Researcher: The surface this nanobody covers is a loop and adjoining helix on a bacterial carbonic anhydrase, where hydrophobic side chains lie among charged ones.

The target sequence is MSEHQCDALVVCCIDFRFQKYIRDWTDKNLTGKNYDLIGFAGSTKDLDMVLKQIEISVKLHEIKQIVLIHHEDCGAYGVESMPERHAQDLKKAKQEINTKYPEVRVYLYYLHLDGRFEQII

The starting nanobody is EVQLLESGGGLVQPGGSLRLSCAASGFTVDDIASSWVRQAPGKGPEWVSGIDEDTGSTYYADSVKGRFTISRDNSKNTLYLQMNSLRAEDTAVYYCAKLVRERGSPYTQYYRGQGTLVTVSS

This is the structural model for those sequences.
């Protein structure tokens, strides 16, 4: 195996309130796996910018799955931070990623203020 | 008690127009944002448009830009969605939604009405 291979990429917002929840989640759900981490304000909100970073992770580290995380009360969304808007942006991101990298599995989560991870289908 | 009541839905032909209204009552708090969300048969909810209640700035999903206009009256009790150049894919139940802050609470609350059906069919 190349020393530059890992199993997963996690994309989340920079919001300080959620980082412990995200770490606890990855400790449980990515146990024994290496992963890249992208923290970007609004997560996939600026999809073009995030896709450029995702491309680096896919091509350099040959990741097999991507976990996209949006959260409740996102400052980058401001007044647009509604559950349906976050779900819509997550699904758009998954569709664009699957178009470019059809072999990579993409999982979508909406993270609530109380730490609950809601999977978006 | 917070209540949101949508109206103005109906059957319309492609290329036609409709104006949806949402009457809001029971709010004793600062409105943060108002929006329209739709749900087509067999699909999940889709955010359509929103308005910042403080600044009046408006936002639209790409699928409706240039065709739909969100607005409100000066009282902020009624939210509108003007829908022009309607297409079959606009067929959905349309809900108004509000993001508000209860007095004395650090948390925002999200409310959504019961919806009004829009059918675009020839």
């Amino acid at each position: 195996m190349s020393e530059h291979q890992c199993d997963a990429l996690v994309v989340c917002c920079i919001d300080f309130r959620f980082q412990k929840y995200i770490r606890d989640w990855t400790d449980k759900n990515l146990t024994g796996k290496n992963y890249d981490l992208i923290g970007f304000a609004g997560s996939t909100k600026d999809l073009d910018m995030v896709l450029k970073q995702i491309e680096i992770s896919v091509k350099l580290h040959e990741i097999k799955q991507i976990v996209l995380i949006h959260h409740e009360d996102c400052g980058a969304y401001g007044v647009e931070s509604m559950p349906e808007r976050h779900a819509q942006d997550l699904k758009k991101a998954k569709q664009e990623i699957n178009t470019k990298y059809p072999e990579v599995r993409v999982y979508l989560y909406y993270l609530h203020l109380d730490g609950r991870f809601e999977q978006i289908i | 008690e917070v209540q949101l009541l949508e109206s103005g839905g109906g059957l319309v032909q492609p290329g036609g127009s409709l104006r949806l209204s949402c009457a809001a009552s029971g709010f004793t708090v600062d409105d943060i944002a108002s929006s329209w969300v739709r749900q087509a048969p067999g699909k999940g909810p889709e955010w359509v448009s929103g308005i910042d209640e403080d600044t009046g700035s408006t936002y639209y999903a790409d699928s409706v830009k240039g065709r739909f206009t969100i607005s409100r009256d000066n009282s902020k009790n009624t939210l509108y969605l003007q829908m022009n150049s309607l297409r079959a894919e606009d067929t959905a139940v349309y809900y108004c939604a509000k993001l508000v802050r209860e007095r004395g609470s650090p948390y925002t609350q999200y409310y959504r009405g019961q919806g009004t059906l829009v059918t675009v069919s020839s």

How do they meet?

Modeller: Every structure and binding outcome here comes from computation, not measurement. Numbering runs sequentially along each chain, without an antibody scheme. On the target's loop, Val79 meets binder Ile32, Ala33 and Asp52, Glu80 meets Tyr59, and Met82 meets Ser35, Leu99 and Tyr110. On its helix, Glu84 lies against binder Val37, Pro45, Trp47 and Tyr110 and forms a salt bridge with Arg112. Binder Trp47 also touches target Arg85 and makes a backbone hydrogen bond to Gln88, while binder Asp62 pairs with target Lys92.

Researcher: Call the best design so far the incumbent. What happens with the binder swaps Ile32 to Val and Ala33 to Tyr in CDR1, plus Tyr59 to His in CDR2?

Modeller: The variant underperforms the start in silico. The old residues rest against target Val79 and Glu80, and no reliable pose emerges with the new ones. Tyrosine may be too bulky for alanine's place, but the swaps cannot be separated.

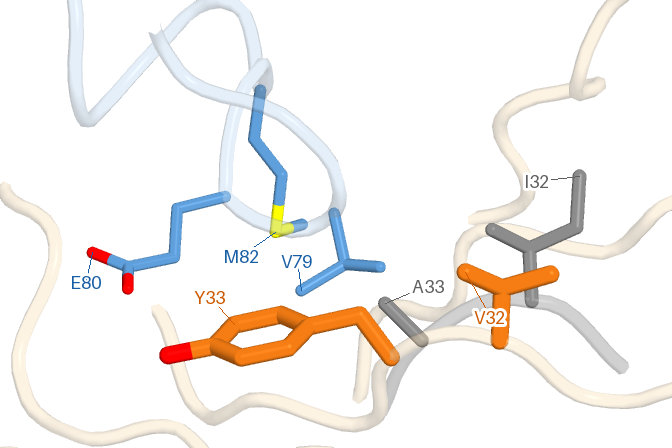
Ala33 to Tyr and Ile32 to Val, with old side chains gray, new ones orange, and target Val79, Glu80 and Met82 blue. In every panel, a dashed line is a polar contact in that particular model; a bond that most other predictions lack is treated as absent in the text.

Researcher: And Ser35 to Thr, in CDR1?

Modeller: Predicted affinity is about the same, so the incumbent stays. Both side chains lie against target Met82, and the extra methyl seems merely tolerated.

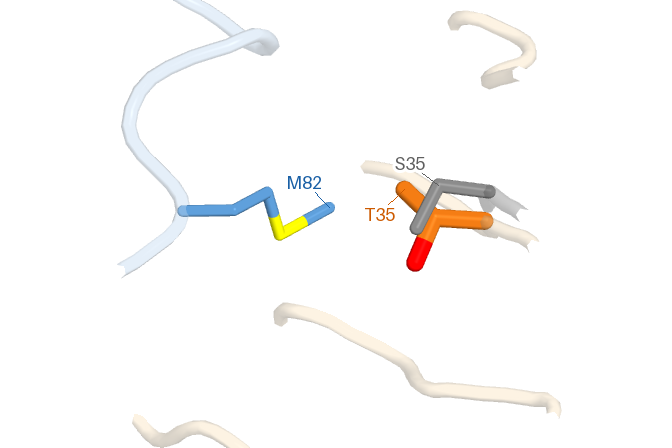
Ser35 to Thr beside target Met82.

Researcher: What about its neighbour, Ser34 to Thr?

Modeller: It performs about equally in silico and is not kept. Either residue only grazes target Met82, so little changes at the interface.

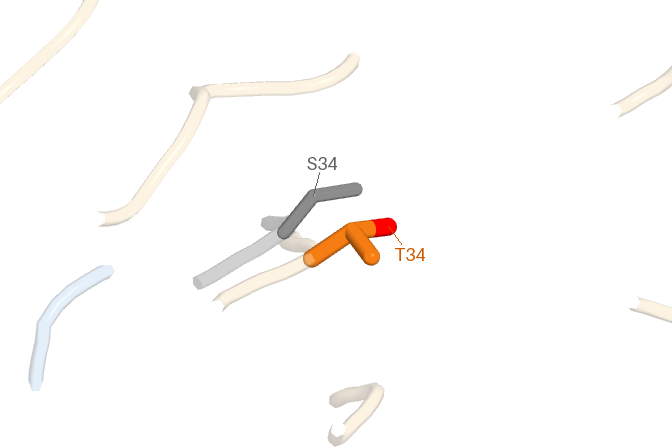
Ser34 to Thr, with no target residue close enough to draw.

Researcher: How does Tyr110 to Ser fare, in CDR3?

Modeller: Predicted affinity decreases. The tyrosine covers target Met82, Pro83 and Glu84 and hydrogen-bonds to Glu84, whereas the serine variant cannot be placed with confidence. Serine plausibly gives up those contacts without offering anything in return.

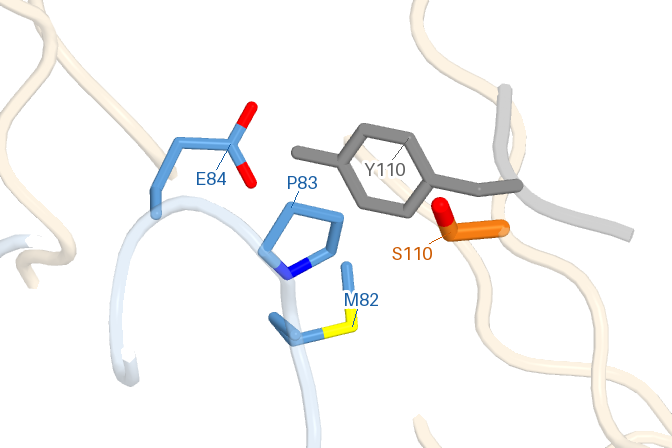
Tyr110 to Ser with target Met82, Pro83 and Glu84.

Researcher: Take Ala33 to Leu with Asp52 to Trp, in CDR1 and CDR2.

Modeller: That variant underperforms by a wide margin in silico. Both original residues touch target Val79, and with the larger pair the binding geometry becomes uncertain. Crowding around the valine may outweigh any benefit of added hydrophobic surface.

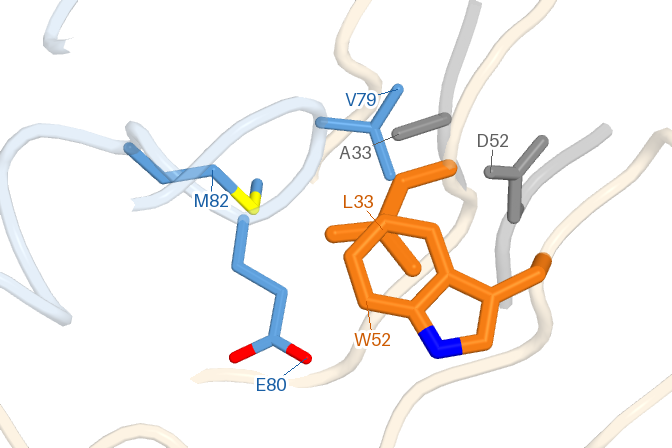
Ala33 to Leu and Asp52 to Trp with target Val79, Glu80 and Met82.

Researcher: What of Leu99 to Asp, Thr108 to Ser and Gln109 to Glu, all in CDR3?

Modeller: Predicted affinity decreases sharply, and no dependable pose remains. Of the original residues, only Leu99 has a steady contact, with target Met82. Burying a carboxylate against methionine is costly, which makes that swap the likeliest cause, though it is not isolated.

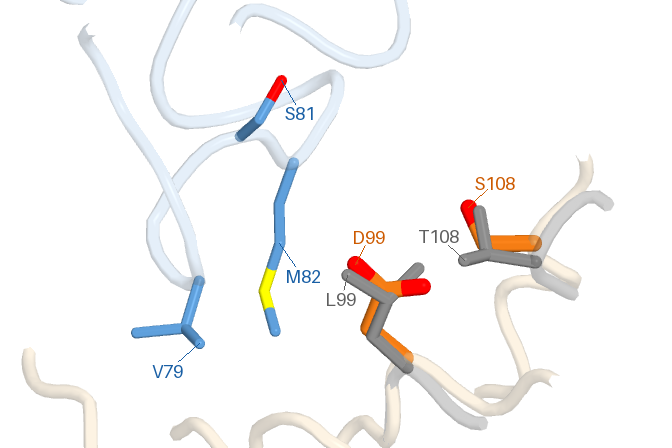
Leu99 to Asp and Thr108 to Ser, laid onto the earlier design's pose, with target Val79, Ser81 and Met82.

Researcher: And Ile32 to Pro?

Modeller: The predictions are roughly level, so the start remains the incumbent. Isoleucine sits against target Val79 while proline hardly reaches it, suggesting that this contact contributes little.

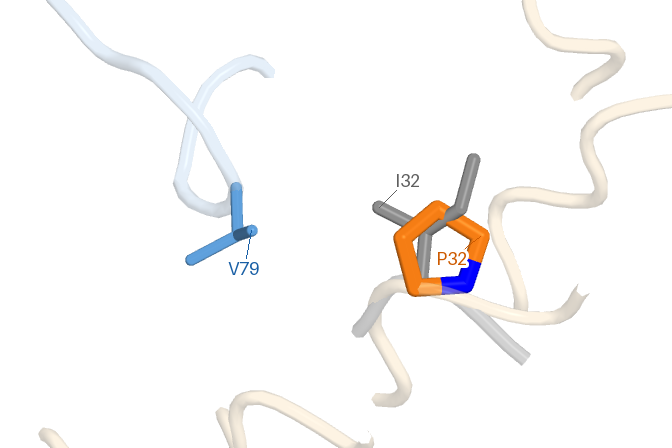
Ile32 to Pro beside target Val79.

Researcher: What comes of Ala33 to Gly with Tyr110 to Asp?

Modeller: It outperforms the start in silico and becomes the incumbent. Both positions actually lose contact: Gly33 only brushes target Val79, and Asp110 skims Met82 and Pro83 without tyrosine's hydrogen bond to Glu84. However, binder Leu99 now reaches target Val79. The smaller residues may let that leucine settle against the hydrophobic loop, but neither swap can take the credit alone.

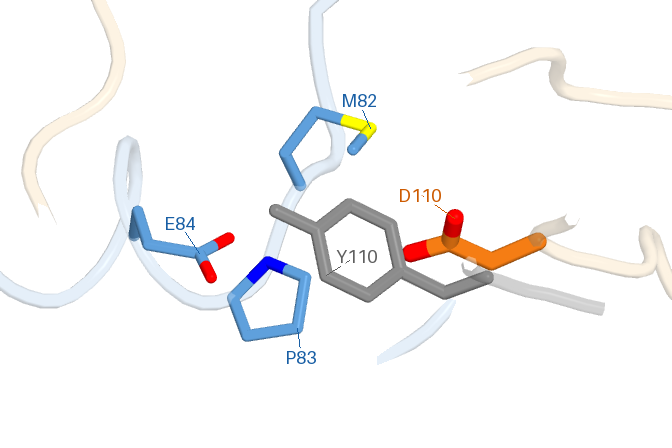
Tyr110 to Asp with target Met82, Pro83 and Glu84.

Researcher: On that background, what does Tyr107 to Arg do in CDR3?

Modeller: Predicted affinity increases, and the swap is carried forward. Both residues lean on target Leu113, so the contacts do not explain the gain. A positive charge may suit nearby target Glu72 and Asp73, although no salt bridge from it appears.

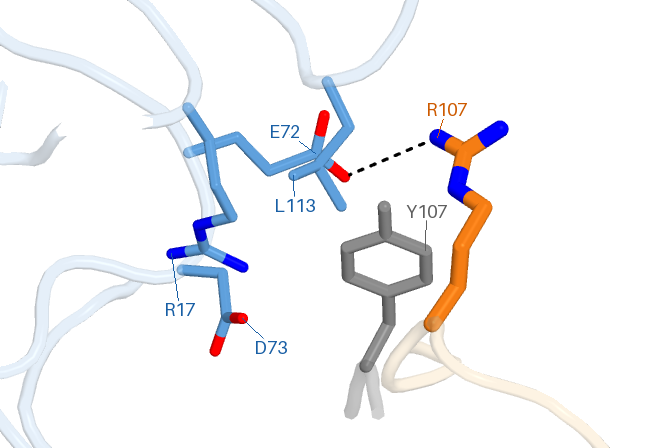
Tyr107 to Arg with target Arg17, Glu72, Asp73 and Leu113.

Researcher: Consider Asp54 to Asn in CDR2, with Glu102 to Arg and Arg107 to Gly in CDR3.

Modeller: This variant outperforms the incumbent in silico and replaces it. Positions 54 and 102 have no stable target contact before or after, and Gly107 trades arginine's packing against target Leu113 for a light touch on Leu113 and Asp73. Direct contacts therefore offer no explanation. A less negative binder may suit this acidic surface, or glycine may let CDR3 bend more favorably.

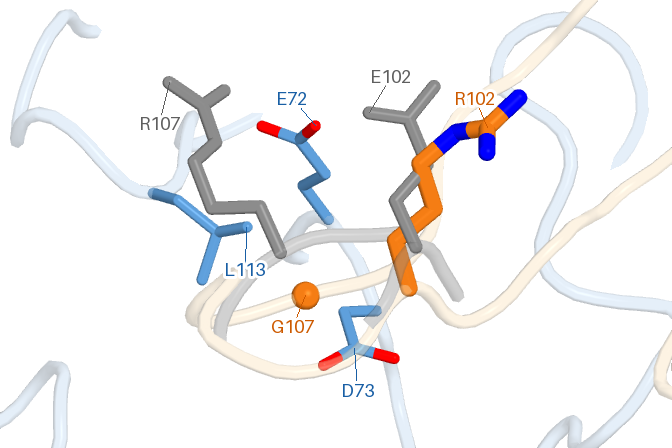
Arg107 to Gly and Glu102 to Arg with target Glu72, Asp73 and Leu113.

Researcher: How about Ser34 to Met with Gln109 to Arg?

Modeller: There is a large decrease in predicted affinity. Neither position holds a target contact in the incumbent or the variant, so the cause may be indirect, perhaps longer side chains disturbing the nanobody's own loops.

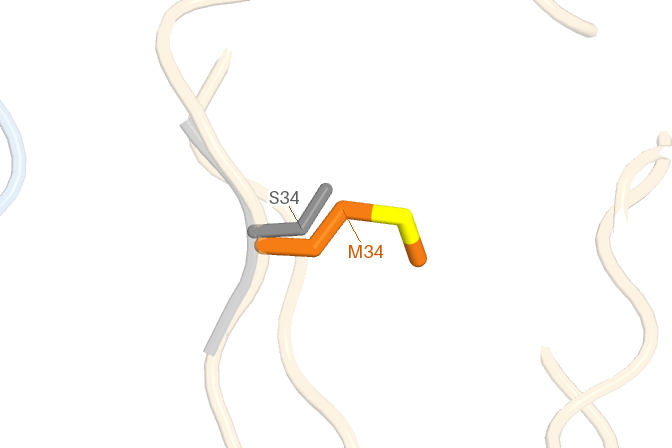
Ser34 to Met, with no target residue near enough to show.

Researcher: And Gly33 to Asn, with Ala97 to Phe and Asp110 to Pro in CDR3?

Modeller: It underperforms heavily in silico. The incumbent's residues lightly touch the target, Gly33 at Val79, Ala97 at Met82, and Asp110 at Met82 and Pro83, while the variant has no trustworthy pose. Added bulk could crowd the target's loop, or proline could distort CDR3.

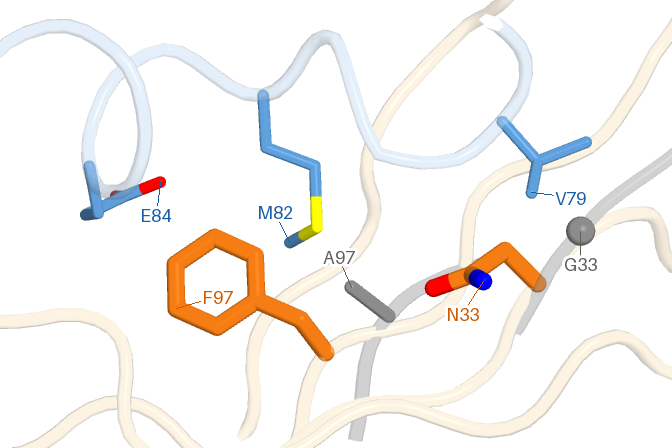
Ala97 to Phe and Gly33 to Asn with target Val79, Met82 and Glu84.

Researcher: What about Asp31 to Glu in CDR1 and Glu53 to Leu in CDR2?

Modeller: Predicted affinity hardly moves, and the incumbent stands. Neither position engages the target before or after. Elsewhere, binder Ile32 regains its packing on target Val79 and binder Asp62 its salt bridge to Lys92, while binder Trp47 loses Met82. Those shifts may cancel.

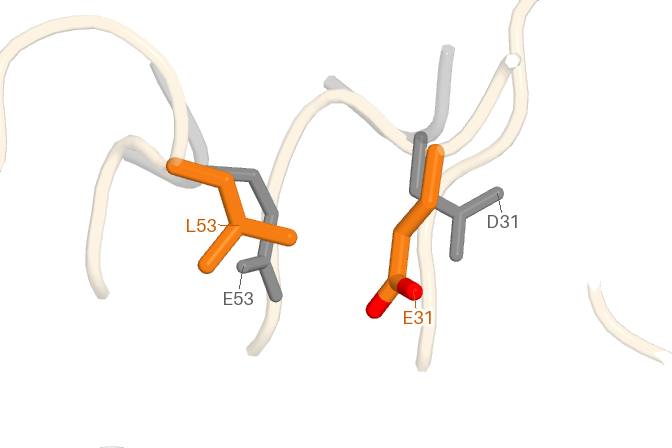
Asp31 to Glu and Glu53 to Leu, with no target residue within drawing range.

Researcher: Suppose Ile32 to Val comes with Arg101 to Tyr and Thr108 to Lys in CDR3.

Modeller: The variant underperforms in silico. Position 32 grazes target Val79 either way. The incumbent's Arg101 forms a salt bridge with target Asp73, whereas Tyr101 makes no lasting contact. Lys108 bridges to Asp73, which threonine only brushed, so a bridge from another position may be an inadequate substitute.

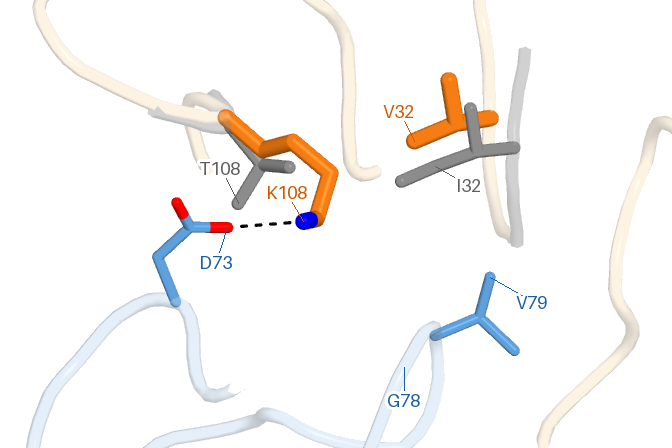
Thr108 to Lys and Ile32 to Val with target Asp73, Gly78 and Val79.

Researcher: What do Gly33 to Ala and Thr108 to Tyr give?

Modeller: A decrease in predicted affinity. Both swaps strengthen light contacts: Ala33 rests on target Val79, and Tyr108 lies against Asp73 and hydrogen-bonds to it. But binder Leu99 loses Val79, and binder Arg101 loses its salt bridge to Asp73. The new contacts appear to displace more valuable ones.

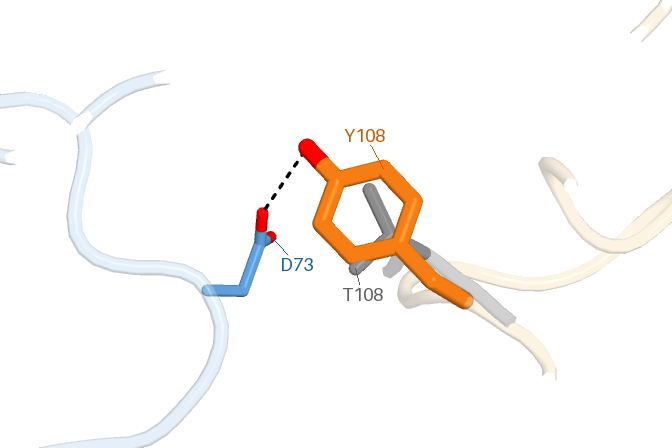
Thr108 to Tyr beside target Asp73.

Researcher: And Ser105 to Arg, in CDR3?

Modeller: It roughly matches the incumbent in silico and is not adopted. Neither residue has a steady partner on the target, so extra positive charge is apparently not enough by itself.

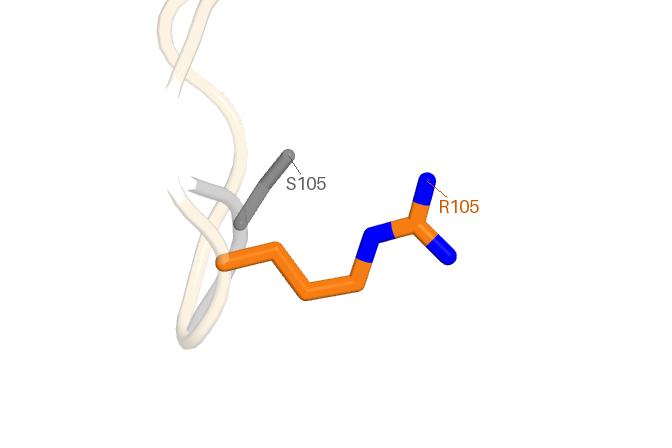
Ser105 to Arg, with no target residue close enough to draw.

Researcher: How do Ile32 to Tyr and Ser35 to Leu fare?

Modeller: Predicted affinity decreases. Tyr32 lies against target Gly78 and Val79, and Leu35 against Met82, where their predecessors made only glancing contacts. Binder Val37 gains target Met82 and binder Trp47 gains Glu80, but binder Leu99 loses Met82. Leu35 may be competing with Leu99 for the methionine.

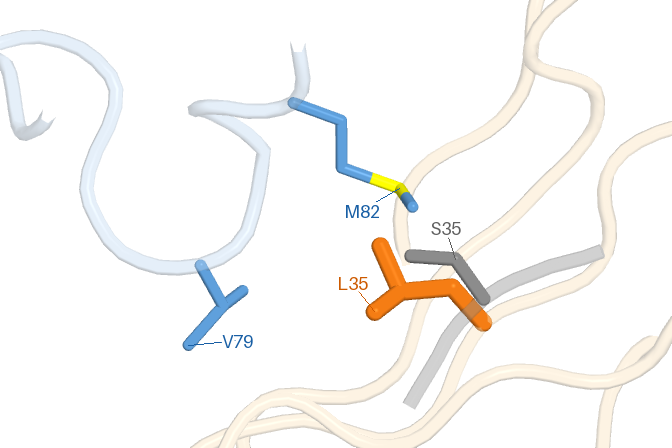
Ser35 to Leu with target Val79 and Met82.

Researcher: Which design is best overall?

Modeller: The incumbent carrying Ala33 to Gly, Asp54 to Asn, Glu102 to Arg, Tyr107 to Gly by way of Arg, and Tyr110 to Asp. It far outperforms the start in silico, with moderate confidence in its predicted interface.

Its sequence is EVQLLESGGGLVQPGGSLRLSCAASGFTVDDIGSSWVRQAPGKGPEWVSGIDENTGSTYYADSVKGRFTISRDNSKNTLYLQMNSLRAEDTAVYYCAKLVRRRGSPGTQDYRGQGTLVTVSS

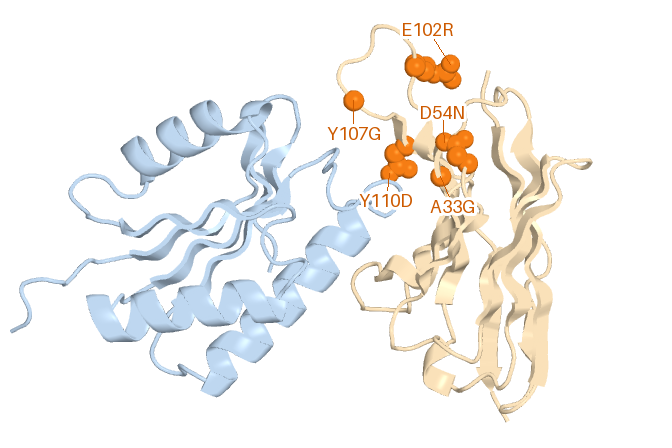
The whole final complex, with the target pale blue, the binder pale orange, and side chains that differ from the start as orange spheres.

Researcher: So what does this target want from a binder?

Modeller: The predictions favor a hydrophobic Leu99 touching both target Val79 and Met82, flanked by positive side chains: Arg101 pairing with target Asp73, and Arg112 with target Glu84. The framework's nonpolar Val37 and Pro45 also meet Glu84, while aromatic Trp47 spans target Met82, Glu84 and Arg85 and keeps its backbone hydrogen bond to Gln88, though no variant tests these framework positions. Binder Asp52 and Tyr59 cover target Val79 and Glu80.

They also favor glycine at binder positions 33 and 107, aspartate at 110, and fewer acidic residues at 54 and 102, although all of these arrive in combinations. They disfavor serine replacing Tyr110 alone, and variants that put charge at 99 or substantial bulk at 33, 34, 35, 52 or 97. Above all, they argue against adding contacts at the expense of those made by Leu99 and Arg101.